Interviewer: The target is a DUF3211 domain-containing protein from Sulfolobaceae.

Target sequence: MKLTSEIKNEHGTSVLTILSDPFFLFPAMLKATNVEKIDNKYKVEIPIKGVFYLPFNLITYVTRYISINSVNYVVNIADFAEHRWGNIKIDVEDKKVKLDLNIPLPLDSINSKILGKRIKEFEKNFNELIRVERIKRKI

Starting binder: SDKKKLKKMRKIAVQLYYALIYALENKDKNPLTKKQKKWIKDKIKEYRKYKKILSPSLYTDLDKRRFKLVDDLIEKYEKLINN

Here is the predicted structure of the unmutated complex.
Amino acid sequence: MKLTSEIKNEHGTSVLTILSDPFFLFPAMLKATNVEKIDNKYKVEIPIKGVFYLPFNLITYVTRYISINSVNYVVNIADFAEHRWGNIKIDVEDKKVKLDLNIPLPLDSINSKILGKRIKEFEKNFNELIRVERIKRKI
Amino acid sequence: SDKKKLKKMRKIAVQLYYALIYALENKDKNPLTKKQKKWIKDKIKEYRKYKKILSPSLYTDLDKRRFKLVDDLIEKYEKLINN
Repeated sequence: MKLTSEIKNEHGTSVLTILSDPFFLFPAMLKATNVEKIDNKYKVEIPIKGVFYLPFNLITYVTRYISINSVNYVVNIADFAEHRWGNIKIDVEDKKVKLDLNIPLPLDSINSKILGKRIKEFEKNFNELIRVERIKRKI
Repeated sequence: SDKKKLKKMRKIAVQLYYALIYALENKDKNPLTKKQKKWIKDKIKEYRKYKKILSPSLYTDLDKRRFKLVDDLIEKYEKLINN
């Protein structure tokens, strides 16, 4: 799937700290069911659909690269004896967040719609999700 | 042609991979309908038909890895349904 979005940001550039945390981002944006740090990478498990619309748990390995106003998540998808590569780039400005995803999904037509809906829901709820997270972290 | 048959075998292998992973991971929950079980049985038969017809010399390295995985999953699944 390829997706580009701009999200209104009510929290200023400090939101980058929260968006740079895979333990927040992947559950909040993609409904990841597990995020685990392994050495310099994150194992991220994302529920998707297989044949007959049956549940399938997608295994990914994520490397995080932080810049001054952005984070880039390099995503390795290990699926069916193959490794595919994508990324999630998040650019933070004072009043907006730019989201750029390129994720090579299995069964792409079905799963692009599923993940696209999750991302749209994240965009809609972005400022409330960040507000709640800042309270939890006392920031 | 063999190219066309190999393309069909690859497609069936993808279908079986996702169906069999689901079946094996959820074996204690009665995860499949009778229709889905019949579909899997028919796809296993079709997969094995192509495997007999096609020479392994036609396989890419990815084909070899994927077909080995599917063979292993089919074996586990058949043991499951025969109990």

All structures and binding effects here are computed by a model, not measured.

The first design combines Y18W and L69I. Binder Tyr18 touches target Phe56, Pro106 and Leu107 and hydrogen-bonds to Asp79; binder Leu69 meets target Phe80. Is the pair predicted to strengthen or weaken binding?

Designer: To weaken it greatly. Trp18 loses target Leu107 and the Asp79 bond, while Ile69 stays on Phe80. Binder Arg65 also loses its hydrogen bond to target Ala81. The tyrosine hydroxyl may matter, though neither swap is isolated.

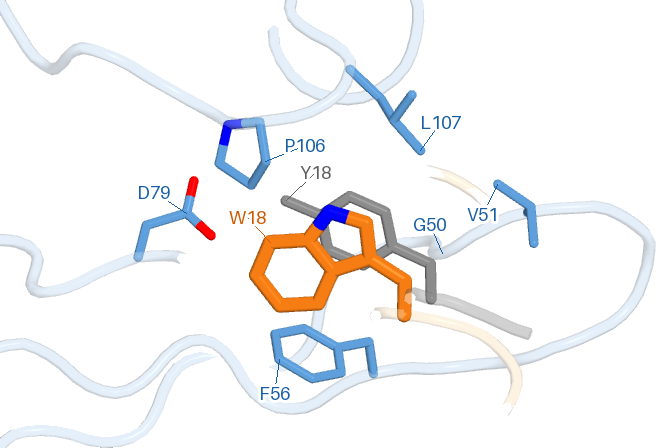
Y18W near target Phe56, Asp79, Pro106 and Leu107, with the old side chain gray, the new one orange and target residues blue. Only one of the repeated predictions is pictured each time, with dashes for its possible hydrogen bonds; the text follows the consensus of the predictions, so the two can differ.

Interviewer: Next are V14E, E25K and S55P. Of these positions, only Val14 steadily touches the target, at Phe80. Is this a stronger predicted binder than the start?

Designer: No, about equivalent, so the start stays. Glu14 still meets target Phe80, and binder Tyr17 gains a hydrogen bond to target Asp79. Glutamate's carbon stem may stand in for valine.

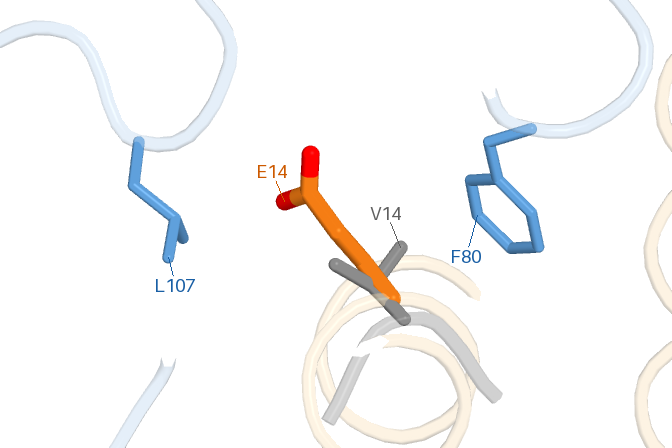
V14E beside target Phe80 and Leu107.

Interviewer: Consider A13V, Y18D and R66S. Ala13 grazes target Phe80, and Tyr18 bonds to target Asp79. Arg66 lies against target Phe80, hydrogen-bonds to its backbone and forms a salt bridge with Glu82. Do the swaps raise, lower or preserve predicted binding?

Designer: They lower it sharply, leaving no reliable placement on the target. Aspartate may repel target Asp79, and serine is probably too short to replace arginine.

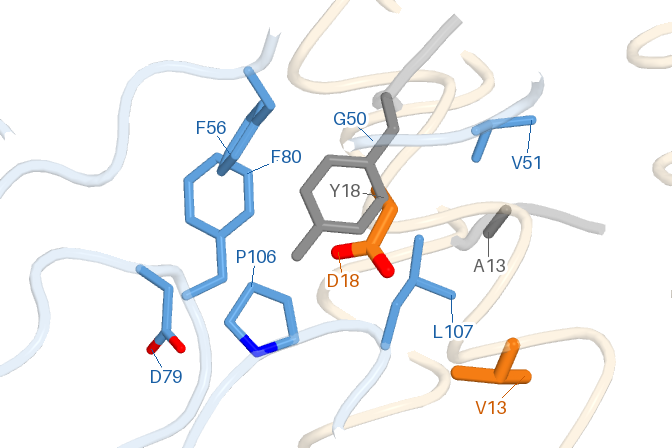
Y18D and A13V with target Phe56, Asp79 and Phe80.

Interviewer: Binder Gln36 rests on target Phe52, and Leu69 on target Phe80. Is Q36M with L69K expected to outperform the start at binding?

Designer: No, it is expected to underperform. Met36 keeps target Phe52 and adds Leu54, while Lys69 still meets target Phe80. Placing a charge against that ring may cost more than the added packing returns.

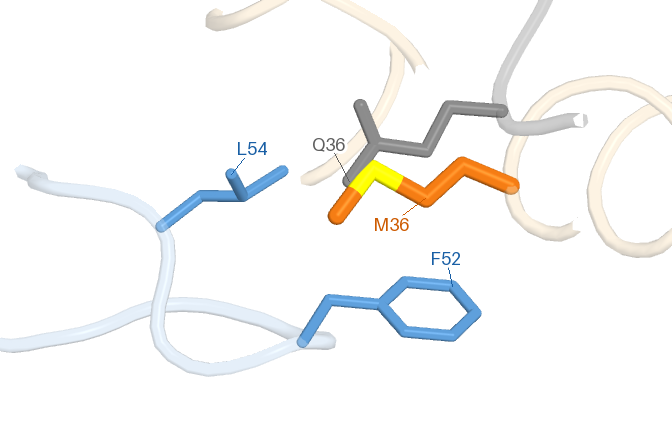
Q36M beside target Phe52 and Leu54.

Interviewer: Now M9K, V14E and W39A. Met9 has no steady target contact, Val14 touches target Phe80, and Trp39 touches target Phe52. Does predicted affinity rise or fall?

Designer: It falls. Ala39 meets target Phe52 and Tyr53, and Glu14 adds target Leu107, but among other shifts, binder Tyr17 and Ile21 leave target Phe56. Since V14E is tolerated in an earlier design, I suspect the missing tryptophan bulk or the new lysine.

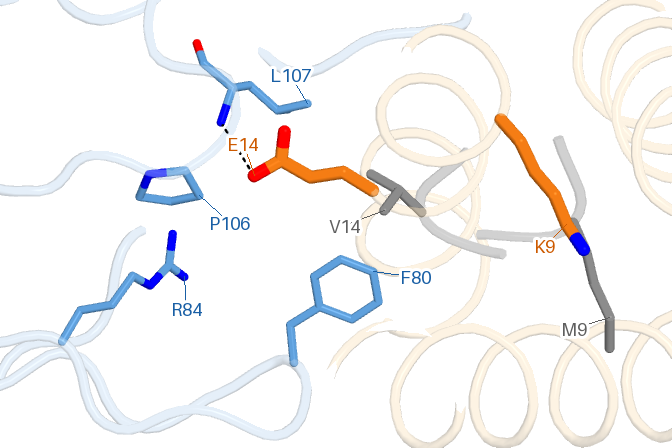
V14E and M9K with target Phe80, Arg84, Pro106 and Leu107.

Interviewer: Take A19V, Y22F and L69M. Ala19 brushes target Val51, Tyr22 lies on target Leu54 and Pro55, and Leu69 meets target Phe80. Is binding predicted to strengthen or weaken?

Designer: To strengthen, so all three carry forward in the best design so far. Val19 lightly contacts target Val51, Phe52 and Leu54, Phe22 keeps the tyrosine's partners, and Met69 spans target Phe80 and Ala81. Together they may cover this nonpolar surface more fully.

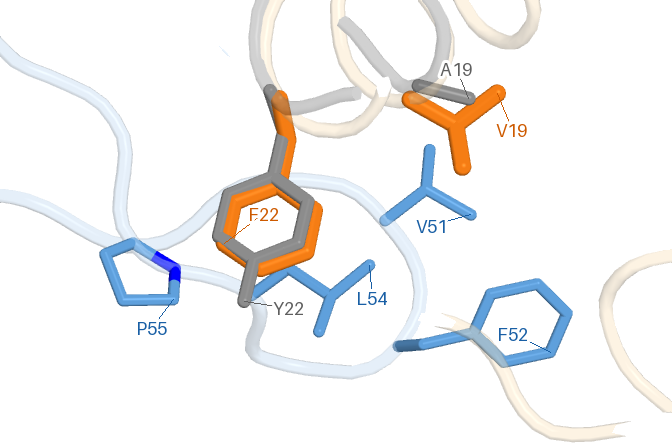
Y22F and A19V with target Val51, Phe52, Leu54 and Pro55.

Interviewer: In that binder, Trp39 touches target Val51 and Phe52, and Leu62 touches target Ala81 and Glu82. Do W39F and L62A make a stronger predicted binder?

Designer: No, a much weaker one. Phe39 keeps the same partners, but Ala62 loses steady contact with the target. Both side chains shrink, which may loosen packing at the interface or within the binder.

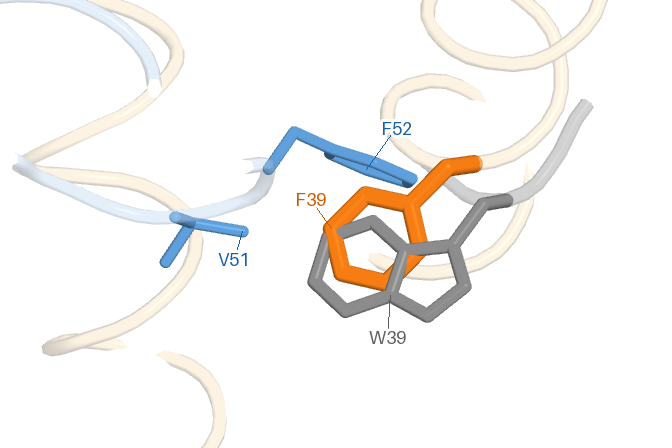
W39F beside target Val51 and Phe52.

Interviewer: Consider F22Y and Q36K. Phe22 sits on target Leu54 and Pro55, and Gln36 on target Phe52. Is modelled binding raised, lowered or preserved?

Designer: Roughly preserved, and neither swap is kept. The contacts persist, suggesting room for a hydroxyl at position 22 and another long polar side chain at 36.

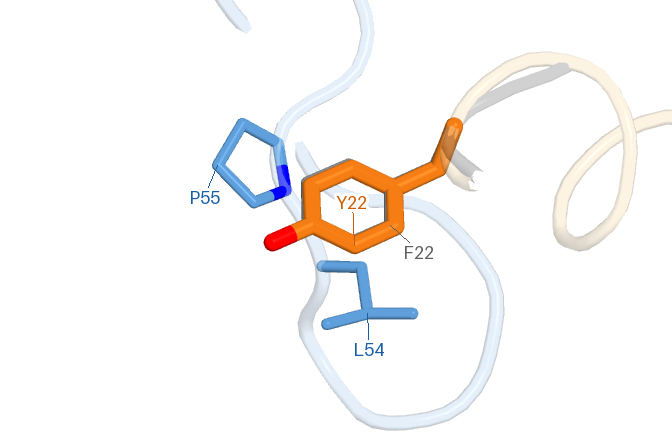
F22Y beside target Leu54 and Pro55.

Interviewer: Next come V14I, Y17R and R65V. Val14 meets target Phe80, Tyr17 touches target Phe56 and Phe80, and Arg65 bonds to target Ala81's backbone. Is this predicted to outperform the best design so far?

Designer: No, to underperform badly. Ile14 and Arg17 keep those partners, and Arg17 even adds a salt bridge to target Asp79. Val65 touches target Ala81 without the hydrogen bond. Losing that bond or the aromatic ring may outweigh the new charge pair.

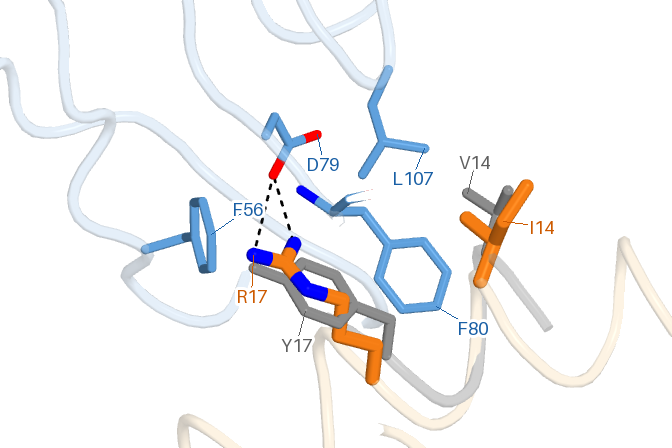
Y17R and V14I with target Phe56, Asp79, Phe80 and Leu107.

Interviewer: With V14M and Q36Y, replacing the valine on target Phe80 and the glutamine on target Phe52, does the design lose or gain predicted affinity?

Designer: It gains, and becomes the best design so far. Met14 spans target Val51 and Phe80, while Tyr36 only skims target Leu54. Binder Tyr17 adds hydrogen bonds to target Asp79 and the Phe80 backbone. Binder Tyr18 trades packing against target Asp79 and Pro106 for Gly50, and binder Gln15 leaves target Val51. Methionine's reach is a plausible reason, but either swap could contribute.

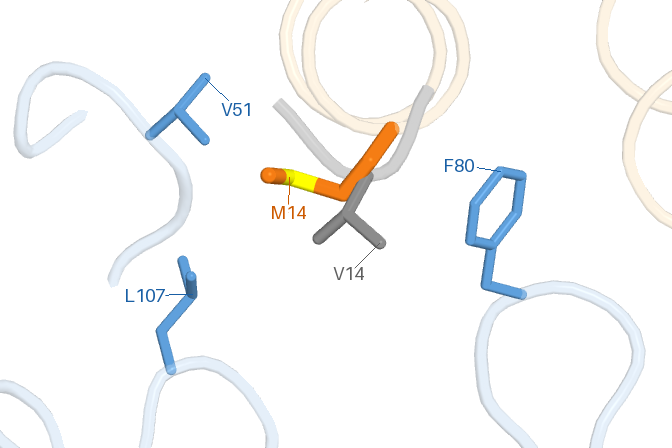
V14M with target Val51, Phe80 and Leu107.

Interviewer: From there, take F22Y, Y36F and R66N. Phe22 covers target Leu54 and Pro55, Tyr36 skims that leucine, and Arg66 holds target Phe80 and Glu82. Is binding predicted to strengthen or weaken?

Designer: To weaken greatly, with no dependable bound structure. F22Y is tolerated earlier and Tyr36 makes little contact, so I suspect Asn66, which lacks arginine's length and charge.

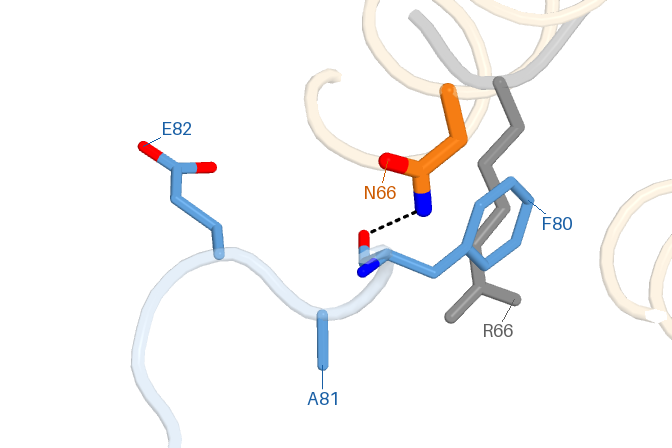
R66N with target Phe80, Ala81 and Glu82.

Interviewer: Binder Tyr17, Tyr18 and Ile21 all touch target Phe56, and both tyrosines bond to target Asp79. Do Y17L, Y18L and I21Q give a stronger predicted binder?

Designer: No, a far weaker one, whose position on the target is uncertain. Leucine side chains cannot make those hydrogen bonds, and glutamine probably suits the phenylalanine less well than isoleucine does.

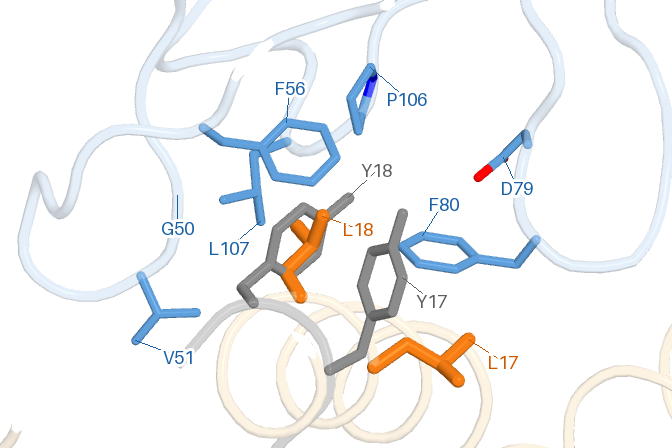
Y18L and Y17L with target Val51, Phe56, Asp79 and Phe80.

Interviewer: Consider Y17R, F22Q and R66A. Tyr17 engages target Phe56, Asp79 and Phe80; Phe22, target Leu54 and Pro55; Arg66, target Phe80 and Glu82. Do they raise, lower or preserve computed binding?

Designer: They lower it steeply. No trustworthy contacts emerge, but removing aromatic packing and the salt bridge together probably undermines several parts of the interface.

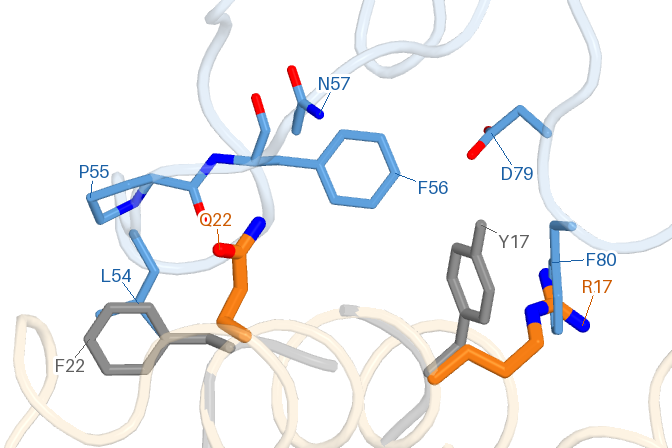
Y17R and F22Q, overlaid on the earlier design's pose, with target Leu54, Pro55, Phe56, Asp79 and Phe80.

Interviewer: Binder Val19 now rests on target Phe52, and Met69 on target Phe80 and Ala81. Is V19P with M69K expected to outperform the best design so far?

Designer: No, to fall far short, and the model cannot settle on a complex. Proline may disrupt the binder's first helix, and lysine again brings charge to a nonpolar contact.

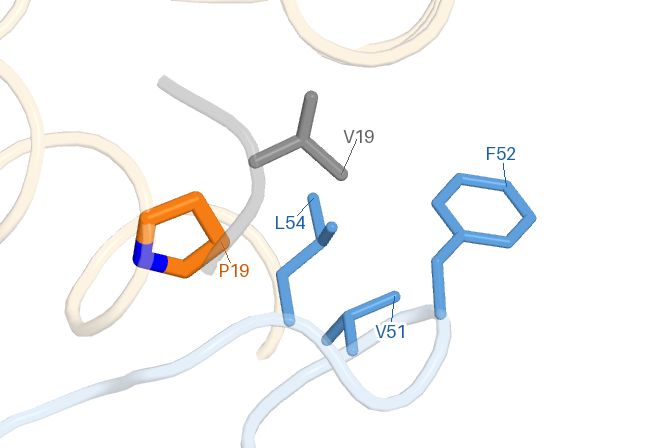
V19P near target Val51, Phe52 and Leu54.

Interviewer: What about Y18W with R66A? Tyr18 touches target Gly50, Val51 and Phe56 and bonds to Asp79, while Arg66 grips target Phe80 and Glu82. Is predicted affinity lost or gained?

Designer: Much is lost, and the binding geometry is unresolved. Both swaps remove groups that bond to the target's acidic residues, which may explain it.

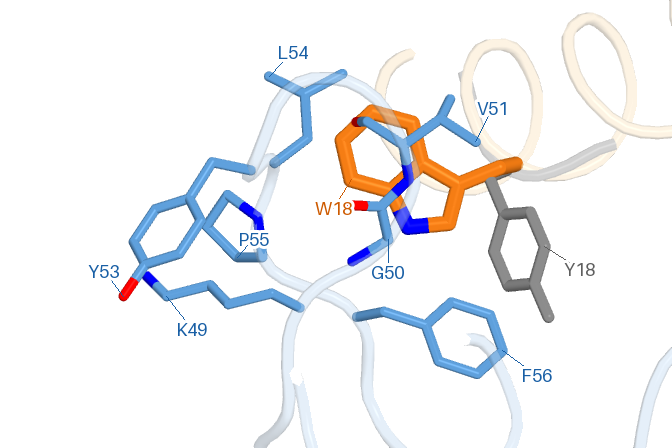
Y18W, overlaid on the earlier design's pose, with target Gly50, Val51 and Phe56.

Interviewer: Y17R and F22Y change the ring on target Phe56 and Phe80 and the ring on target Leu54 and Pro55. Are they predicted to strengthen or weaken binding?

Designer: To weaken it severely, with no credible docked arrangement. Tyr22 is tolerated elsewhere, whereas every design with Arg17 fares poorly, so Y17R is the likelier cause.

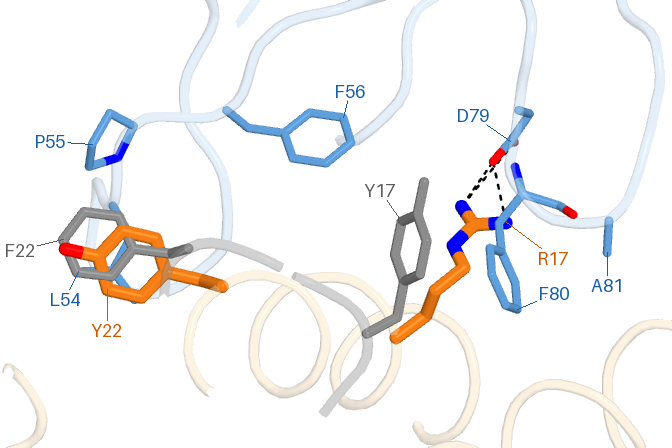
Y17R and F22Y with target Leu54, Pro55, Phe56, Asp79 and Phe80.

Interviewer: Binder Arg66 and Met69 share target Phe80, and also reach target Glu82 and Ala81 respectively. Do R66I and M69F make a stronger predicted binder?

Designer: No, a much weaker one that cannot be placed reliably. Nonpolar bulk probably cannot replace arginine's polar bonds, and Phe69 may crowd the site.

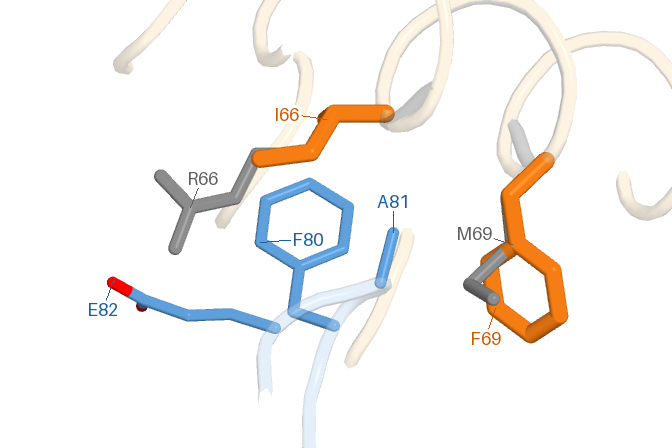
R66I and M69F, overlaid on the earlier design's pose, with target Phe80, Ala81 and Glu82.

Interviewer: Which design is best overall?

Designer: The one carrying V14M, A19V, Y22F, Q36Y and L69M. It is predicted to bind better than the start, with a confidently modelled interface.

Its sequence: SDKKKLKKMRKIAMQLYYVLIFALENKDKNPLTKKYKKWIKDKIKEYRKYKKILSPSLYTDLDKRRFKMVDDLIEKYEKLINN

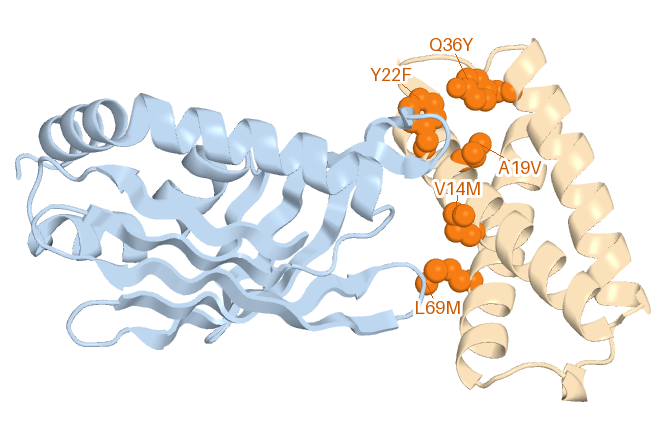
The final complex, with the target pale blue, the binder pale orange and side chains that differ from the start as orange spheres.

Interviewer: What does this target want from a binder?

Designer: The predictions favor broad nonpolar packing, with polar bonds to the target's acids and backbone. On the binder, that means tyrosines at 17 and 18, whose rings meet target Phe56 while they hydrogen-bond to Asp79, and arginine at 66 for target Phe80 and Glu82. Binder Ile21, Leu62, Arg65 and Val70 support these contacts.

They also favor flexible methionines at binder positions 14 and 69 around target Phe80, Val19 and a bulky Trp39 against target Phe52, and an aromatic ring at 22 over target Leu54 and Pro55. Binder positions 14 and 36 appear to accept varied side chains.

The predictions disfavor designs that replace binder Tyr17, Tyr18 or Arg66, shrink Trp39 or Leu62, or put lysine at 69 or proline at 19. Because the swaps always come in groups, each single-position preference remains an inference.